The binder, a nanobody, covers a patch on a peptidase C39-like domain-containing protein from Bacilli, formed by the domain's opening strand, the ends of two helices with their adjoining loops, and the C-terminal tail. Every structure and binding effect described here is predicted by computation, and none is measured.

Target: MRVLLNVNGRSQYSSDIRPEYQNSACGPTTAHVILNYLCEDETIRTKDVNELYKFLGGTKIGLFKWRMIRNLRRLLGEDWCIEECTLTQAIEQLRLGNPVAMKFDVYFTGQFLKNYTPLYKYHWVPLIGYEIKDNELYLTIHDNGGRNRDSQIRTFKYDDNRKILSFVKIEKEKH

Starting design: EVQLVESGGGVVQPGGSLRLSCVASRITVKGRRMAWYRQTPGNQRDWLATITRGGQKLYADSVKGRFTVSRDNAKNTVYLQMNSLRPEDTALYYCRDVWSDYWGQGTLVTVSS

Folding the sequences together gives this model.
Amino acid sequence: MRVLLNVNGRSQYSSDIRPEYQNSACGPTTAHVILNYLCEDETIRTKDVNELYKFLGGTKIGLFKWRMIRNLRRLLGEDWCIEECTLTQAIEQLRLGNPVAMKFDVYFTGQFLKNYTPLYKYHWVPLIGYEIKDNELYLTIHDNGGRNRDSQIRTFKYDDNRKILSFVKIEKEKH
Amino acid sequence: EVQLVESGGGVVQPGGSLRLSCVASRITVKGRRMAWYRQTPGNQRDWLATITRGGQKLYADSVKGRFTVSRDNAKNTVYLQMNSLRPEDTALYYCRDVWSDYWGQGTLVTVSS
């Protein structure tokens, strides 16, 4: 079973992003990518990564998950459900055409253990797809780019990273 | 009040085809995430297909290659074309407006052997 959403990625190192933000802009970039994919409201869709960095409370050391959630709720209002969710809920979001904000964080989860080699130690990315092959779950992301390249689609094995992953769903609900 | 009305269900032999329709009112289907599900008695609704805001079509493995979701903006209608039907496709079929979480009342498909 495979789902892959046609999400346009974005580099957190793009020249229009303030140089002082770029190294810590993965959270705001992830939010920007997801909101541009989901929203028909042009006011929300036109907020750039610099604006989102400020609104979400980005810091030099990154964007805390609770700040992502709290500040997206403030930005989008009560018609939106912004909350941490399970892997099962994240897969359901993908099936319904919703990318999911996903975080790698070895530091907050305490996973500095020997021989644990996740894809990233700390990173926010838009989760855009999944595949189940031979009873193994693979997740597909935009990686938010590099200093001299645009975002790339990357696929990785969930079980190799599961201890440090968390998911934040972003969806509009009918009240 | 959003309304979704499914139609096109019926009785068909294995290997046959049906086209389900989901006519929307009080919303436009253009640019909306619309999904199809099915349900057998005593079971949860199973996701089958989604047509995304941009028109991308997503399918469950159980129906991929046999079912096609589409929309006709002029008729404000979403379709599920079902080919190569099997007895296990017998179910009540629902369309859903994902944004509002509005569901139709369903249309029954029976594939008799």

Residues are numbered sequentially along each chain, not by an antibody scheme. At the start, the binder's CDR2 reaches target Val3 to Asn6, Tyr37 and Glu40. Its CDR1, CDR2, CDR3 and framework surround target Arg95 to Asn98, while framework Asp61 meets target Met1 and CDR3 meets target Lys172. All mutations are in the binder.

## Round 1: positions 53 and 96

Arginine 53 to alanine with arginine 96 to lysine is inferior to the starting design by the score. In CDR2, Arg53 hydrogen-bonds to the backbone of target Tyr37 and lies against Glu40, while the short alanine holds no contact. In CDR3, Lys96 loses a faint touch on target Leu96. Binder Arg33 also gives up contacts with target Leu96 and Gly97, although it and Trp99 gain Leu38. Losing the reach of Arg53 is a plausible cost.

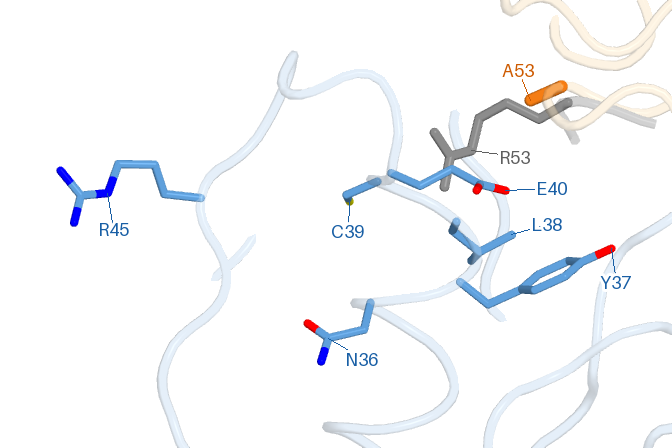
Arginine 53 to alanine near target Tyr37 and Glu40, with the old side chain gray, the new one orange and target residues blue. Only one of the repeated predictions is pictured each time, with dashes for its possible hydrogen bonds; the description keeps to bonds found in a majority of the models.

## Round 2: positions 33 and 101

Arginine 33 to histidine with aspartate 101 to asparagine is superior by the score, and both are carried forward. In CDR1, His33 keeps the packing on target Gly97 and the hydrogen bond to Asn98, while its backbone partner shifts from Leu96 to Gly97. A compact polar ring may suit this loop better than a long, flexible cation. CDR3 position 101 has no steady contact either way, but an indirect contribution remains possible.

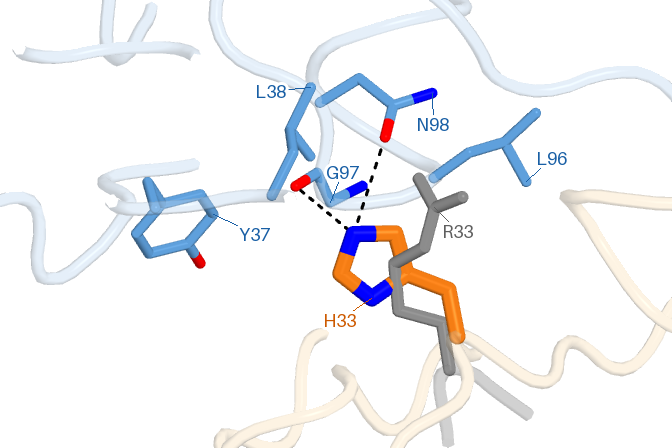
Arginine 33 to histidine beside target Leu96, Gly97 and Asn98.

## Round 3: positions 31 and 56

By the score, glycine 31 to alanine with glutamine 56 to asparagine is far inferior to the running best. No reliable binding arrangement emerges. Gly31 in CDR1 only grazes target Glu40, whereas Gln56 in CDR2 hydrogen-bonds to the backbones of Leu4 and Asn6 and packs against Leu5 and Asn6. Asparagine keeps the amide but is one carbon shorter, so it may fall short of that strand.

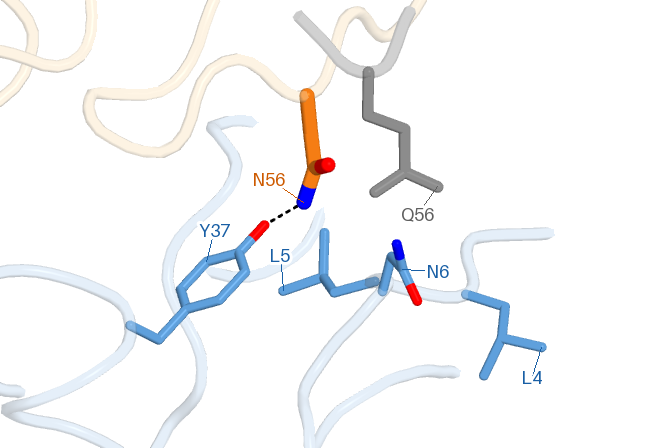
Glutamine 56 to asparagine beside target Leu4, Leu5 and Asn6.

## Round 4: positions 54 and 55

Glycine 54 to phenylalanine with glycine 55 to aspartate proves superior by the score and becomes the running best. Neither CDR2 glycine has a steady contact. Phe54 now rests on target Tyr37, while Asp55 stays unengaged. Burying one aromatic ring against another is the likeliest gain, though replacing two glycines could also stiffen the loop.

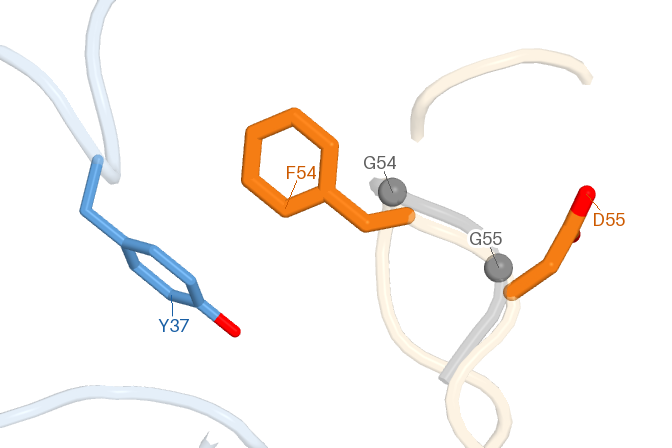
Glycine 54 to phenylalanine and glycine 55 to aspartate near target Tyr37.

## Round 5: positions 53 and 100

Arginine 53 to lysine with serine 100 to arginine comes out inferior by the score. In the running best, Arg53 combines its hydrogen bond to the target Tyr37 backbone with a salt bridge to Glu40. Lysine trades both for a hydrogen bond to the Leu38 backbone, suggesting that charge alone cannot replace arginine's branched tip. In CDR3, Arg100 packs on target Lys174, which serine only brushes, but this also brings two positive groups together.

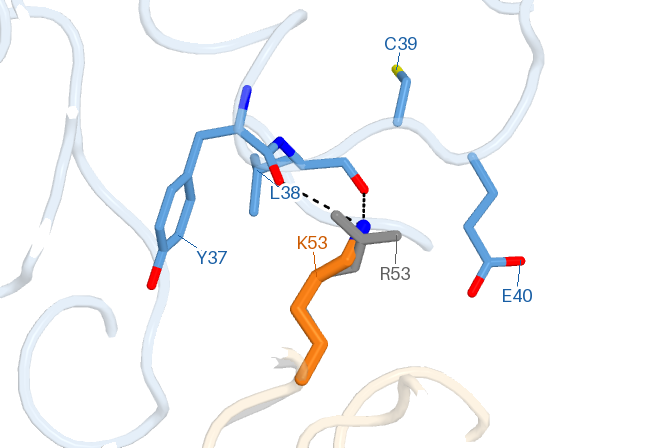
Arginine 53 to lysine beside target Tyr37, Leu38 and Glu40.

## Round 6: positions 27 and 53

The score rates isoleucine 27 to glutamine with arginine 53 to tryptophan far inferior. Trp53 hydrogen-bonds to the backbones of target Tyr37 and Leu38 and covers Leu38 to Glu40, but cannot form the salt bridge. CDR1 position 27 goes from no steady contact to skimming target Lys174. Binder Gln56 and Leu58 gain contacts, yet binder Arg32 approaches the like-charged Lys174 and the binder's own Tyr37 leaves target Leu96. The added contacts apparently cannot offset these changes.

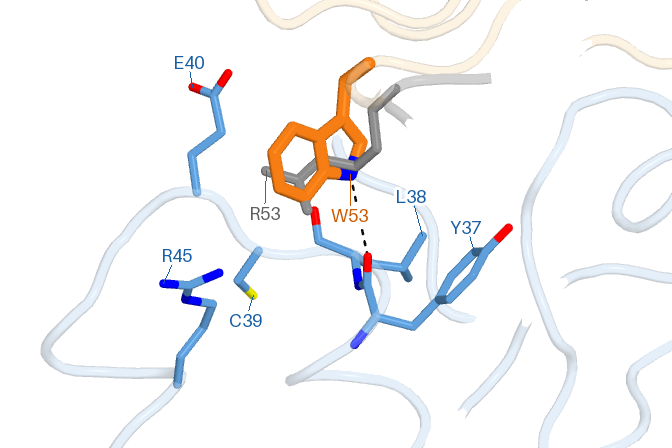
Arginine 53 to tryptophan beside target Tyr37, Leu38, Cys39 and Glu40.

## Round 7: positions 54 and 56

Phenylalanine 54 to tryptophan with glutamine 56 to isoleucine is far inferior by the score. The complex cannot be placed with confidence. Isoleucine has no amide for the hydrogen bonds to target Leu4 and Asn6, and tryptophan may be too large where Phe54 meets target Tyr37.

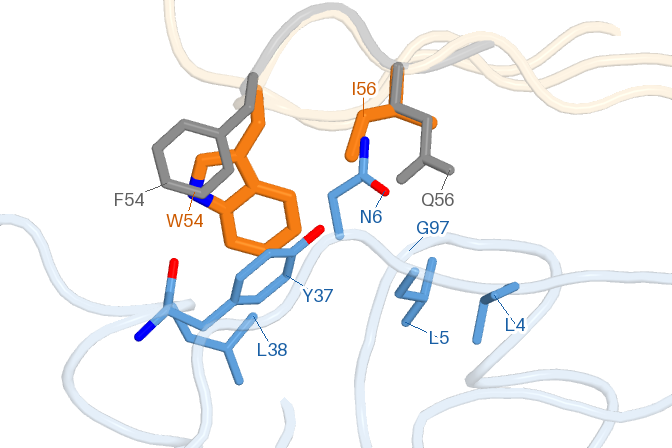
Phenylalanine 54 to tryptophan and glutamine 56 to isoleucine, overlaid on the earlier pose near target Leu4, Asn6 and Tyr37.

## Round 8: positions 50 and 56

Pairing threonine 50 to tryptophan with glutamine 56 to asparagine gives a far inferior design by the score. Its position on the target is uncertain. Thr50 in CDR2 hydrogen-bonds to the backbone of target Arg95 and packs on Leu96, a close fit that a bulky indole would probably disrupt. Asn56 again shortens the reach toward the opening strand.

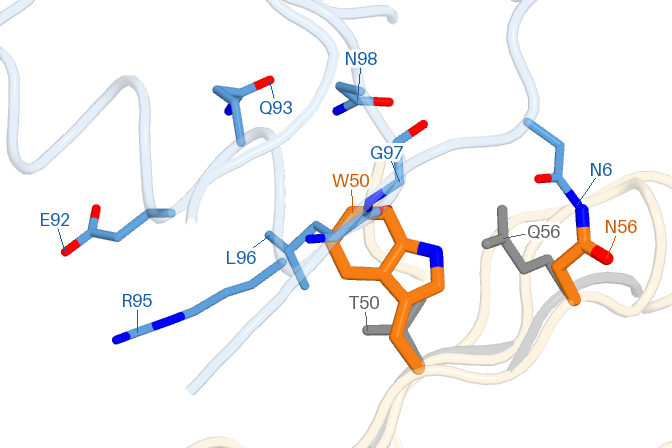
Threonine 50 to tryptophan and glutamine 56 to asparagine, overlaid on the earlier pose near target Asn6, Arg95 and Leu96.

## Round 9: positions 53 and 58

Arginine 53 to aspartate with leucine 58 to phenylalanine also ranks far inferior by the score. No dependable complex is predicted. Aspartate would put a negative charge near target Glu40, replacing attraction with likely repulsion. Phenylalanine enlarges the CDR2 side chain that rests on target Val3.

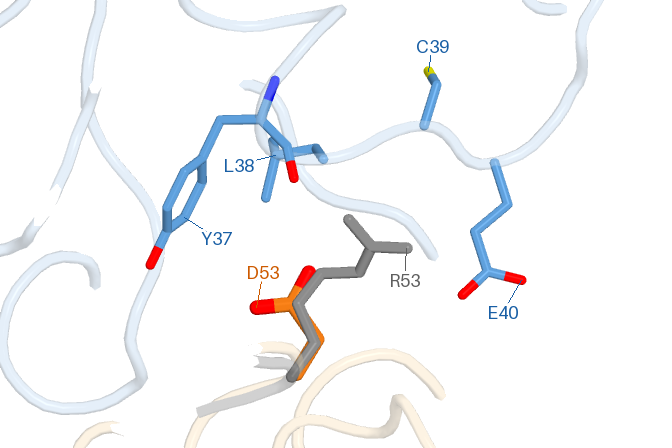
Arginine 53 to aspartate, overlaid on the earlier pose near target Tyr37 and Glu40.

## Round 10: positions 58 and 98

Leucine 58 to phenylalanine with valine 98 to isoleucine is inferior by the score. Phe58 extends its packing from target Val3 to Leu4 and Leu5, and Ile98 in CDR3 stays on Leu96. Binder Trp47 gains target Met1, but binder Tyr37 loses Leu96, perhaps displaced by the added bulk. Since Phe58 docks here, it is unlikely to explain round 9 alone.

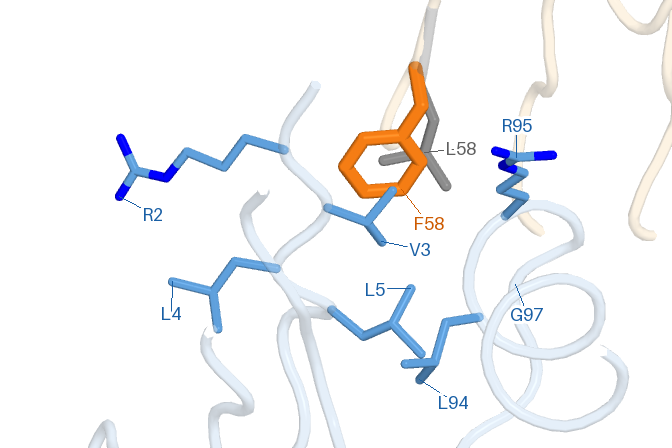
Leucine 58 to phenylalanine beside target Val3, Leu4 and Leu5.

## Round 11: positions 32 and 53

With arginine 32 to tyrosine and arginine 53 to threonine, the design is far inferior by the score. The docking becomes unreliable. Arg32 in CDR1 has no steady contact to lose, so suspicion falls on Thr53, which is short, neutral and unable to form a salt bridge with target Glu40.

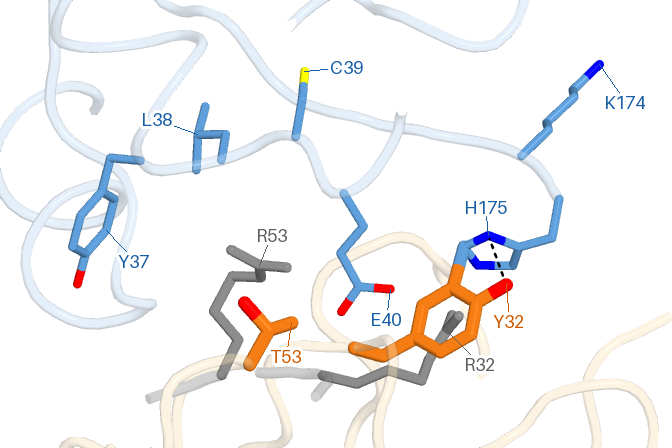
Arginine 53 to threonine and arginine 32 to tyrosine, with target Tyr37, Glu40 and Lys174.

## Round 12: positions 35 and 54

Alanine 35 to leucine with phenylalanine 54 to valine is far inferior by the score. No convincing placement is found. Ala35, at the end of CDR1, lightly touches target Leu96, and leucine may crowd that spot. Valine removes the ring lying on target Tyr37, but the earlier Gly54 designs dock without it, so that loss alone seems insufficient.

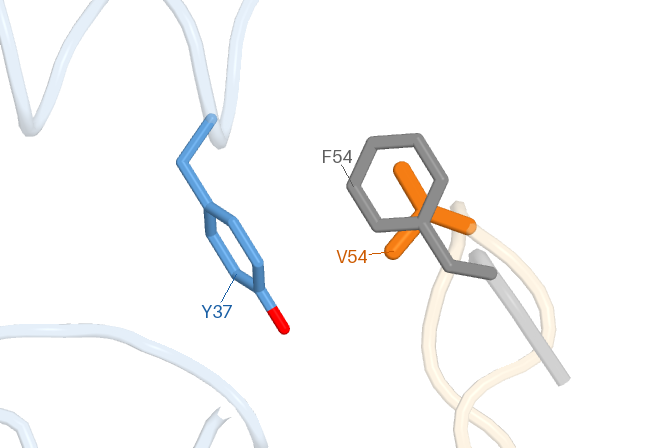
Phenylalanine 54 to valine near target Tyr37.

## Round 13: positions 54 and 98

By the score, phenylalanine 54 to isoleucine with valine 98 to isoleucine is far inferior. Both retain their target partners, Tyr37 and Leu96 respectively, and binder Trp99 gains a backbone hydrogen bond with target Lys174. As in round 10, Ile98 coincides with binder Tyr37 leaving target Leu96. The contacts do not fully explain so large a drop.

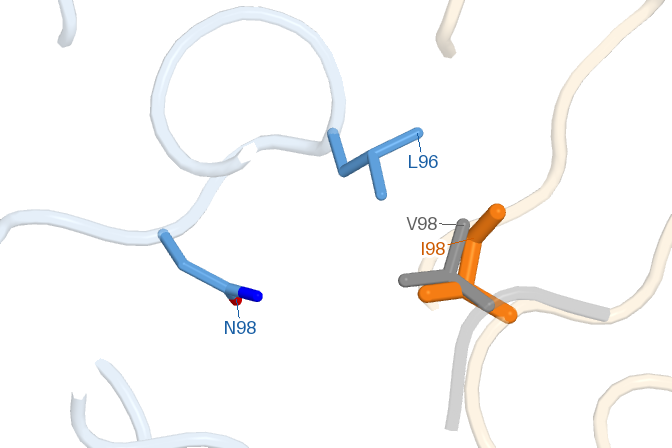
Valine 98 to isoleucine beside target Leu96 and Asn98.

## Round 14: positions 28 and 99

Threonine 28 to serine with tryptophan 99 to phenylalanine is superior by the score, and both join the running best. In CDR3, Trp99 packs on target Lys172, whereas Phe99 makes a backbone-to-backbone hydrogen bond with Glu173. The smaller ring may let the two main chains align. CDR1 position 28 holds no contact before or after, and its share is unknown.

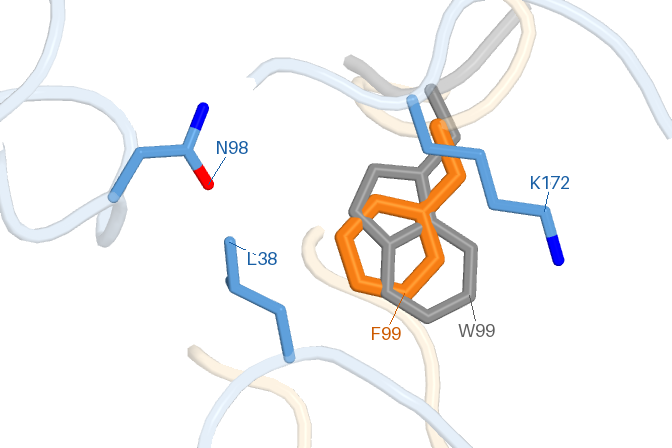
Tryptophan 99 to phenylalanine near target Leu38, Asn98 and Lys172.

## Round 15: positions 50 and 52

Threonine 50 to isoleucine with threonine 52 to serine scores as far inferior. The predicted binding mode is uncertain. Isoleucine adds bulk and lacks the hydroxyl that presumably bonds to the target Arg95 backbone. Ser52 trims a methyl group from a CDR2 residue that only grazes target Tyr37 and Gly97, seemingly the milder change.

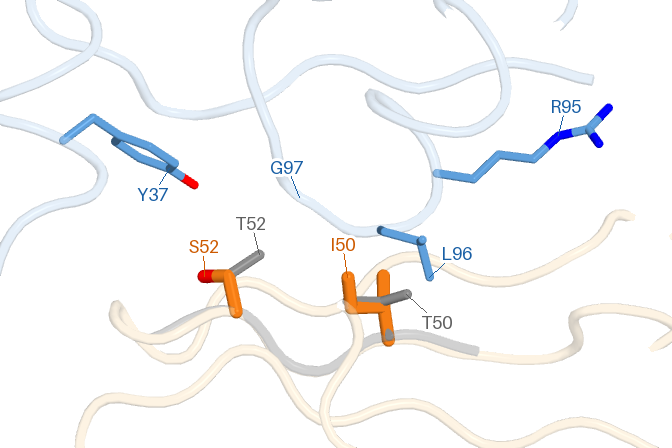
Threonine 50 to isoleucine and threonine 52 to serine, overlaid on the earlier pose near target Tyr37, Arg95 and Gly97.

## Round 16: positions 53 and 58

Arginine 53 to tyrosine with leucine 58 to tyrosine is far inferior by the score. Again no trustworthy complex forms. Arg53 by now engages target Tyr37, Leu38 and Glu40, and a neutral ring cannot reproduce its salt bridge. Tyr58 brings extra bulk and a hydroxyl to the nonpolar target Val3.

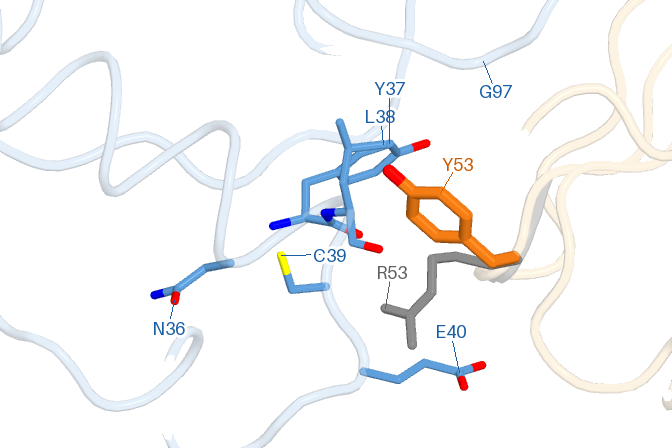
Arginine 53 to tyrosine, overlaid on the earlier pose near target Tyr37, Leu38 and Glu40.

## What the target wants

The best design overall comes from round 14 and carries Ser28, His33, Phe54, Asp55, Phe99 and Asn101. It is far superior to the start by the score, with a confidently predicted interface.

Final design: EVQLVESGGGVVQPGGSLRLSCVASRISVKGRHMAWYRQTPGNQRDWLATITRFDQKLYADSVKGRFTVSRDNAKNTVYLQMNSLRPEDTALYYCRDVFSNYWGQGTLVTVSS

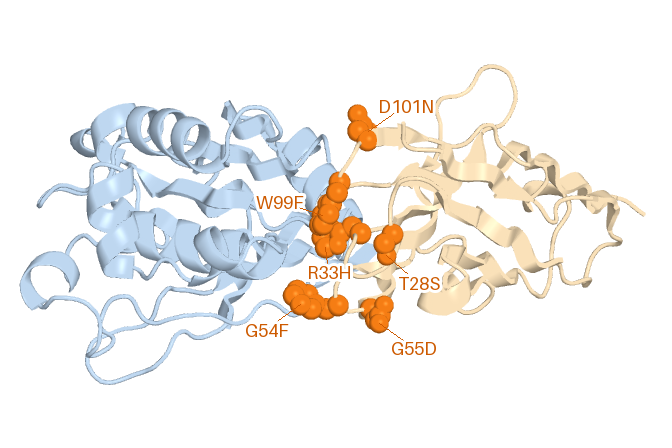
The final complex, with the target pale blue, the binder pale orange and side chains that differ from the start as orange spheres.

The predictions favor polar groups that reach the target's exposed backbone: binder Gln56 for Leu4 and Asn6, Thr50 for Arg95, His33 for Gly97, and Arg53 for Tyr37, with its charge paired to Glu40. Framework Trp47 and Asp61 add hydrogen bonds to target Arg95 and Met1. For packing, they favor binder Phe54 on target Tyr37, Leu58 on Val3, and a snug group of Tyr37, Thr50 and Val98 around target Leu96. At position 99, they favor phenylalanine, whose backbone pairs with target Glu173.

They disfavor replacing Arg53, shortening Gln56 or removing its amide, swapping Phe54 for aliphatic or larger residues, enlarging Leu58, and adding bulk near target Leu96. Because every mutation comes paired with another, these preferences are inferences, best supported at position 53, where all the varied replacements accompany an inferior prediction.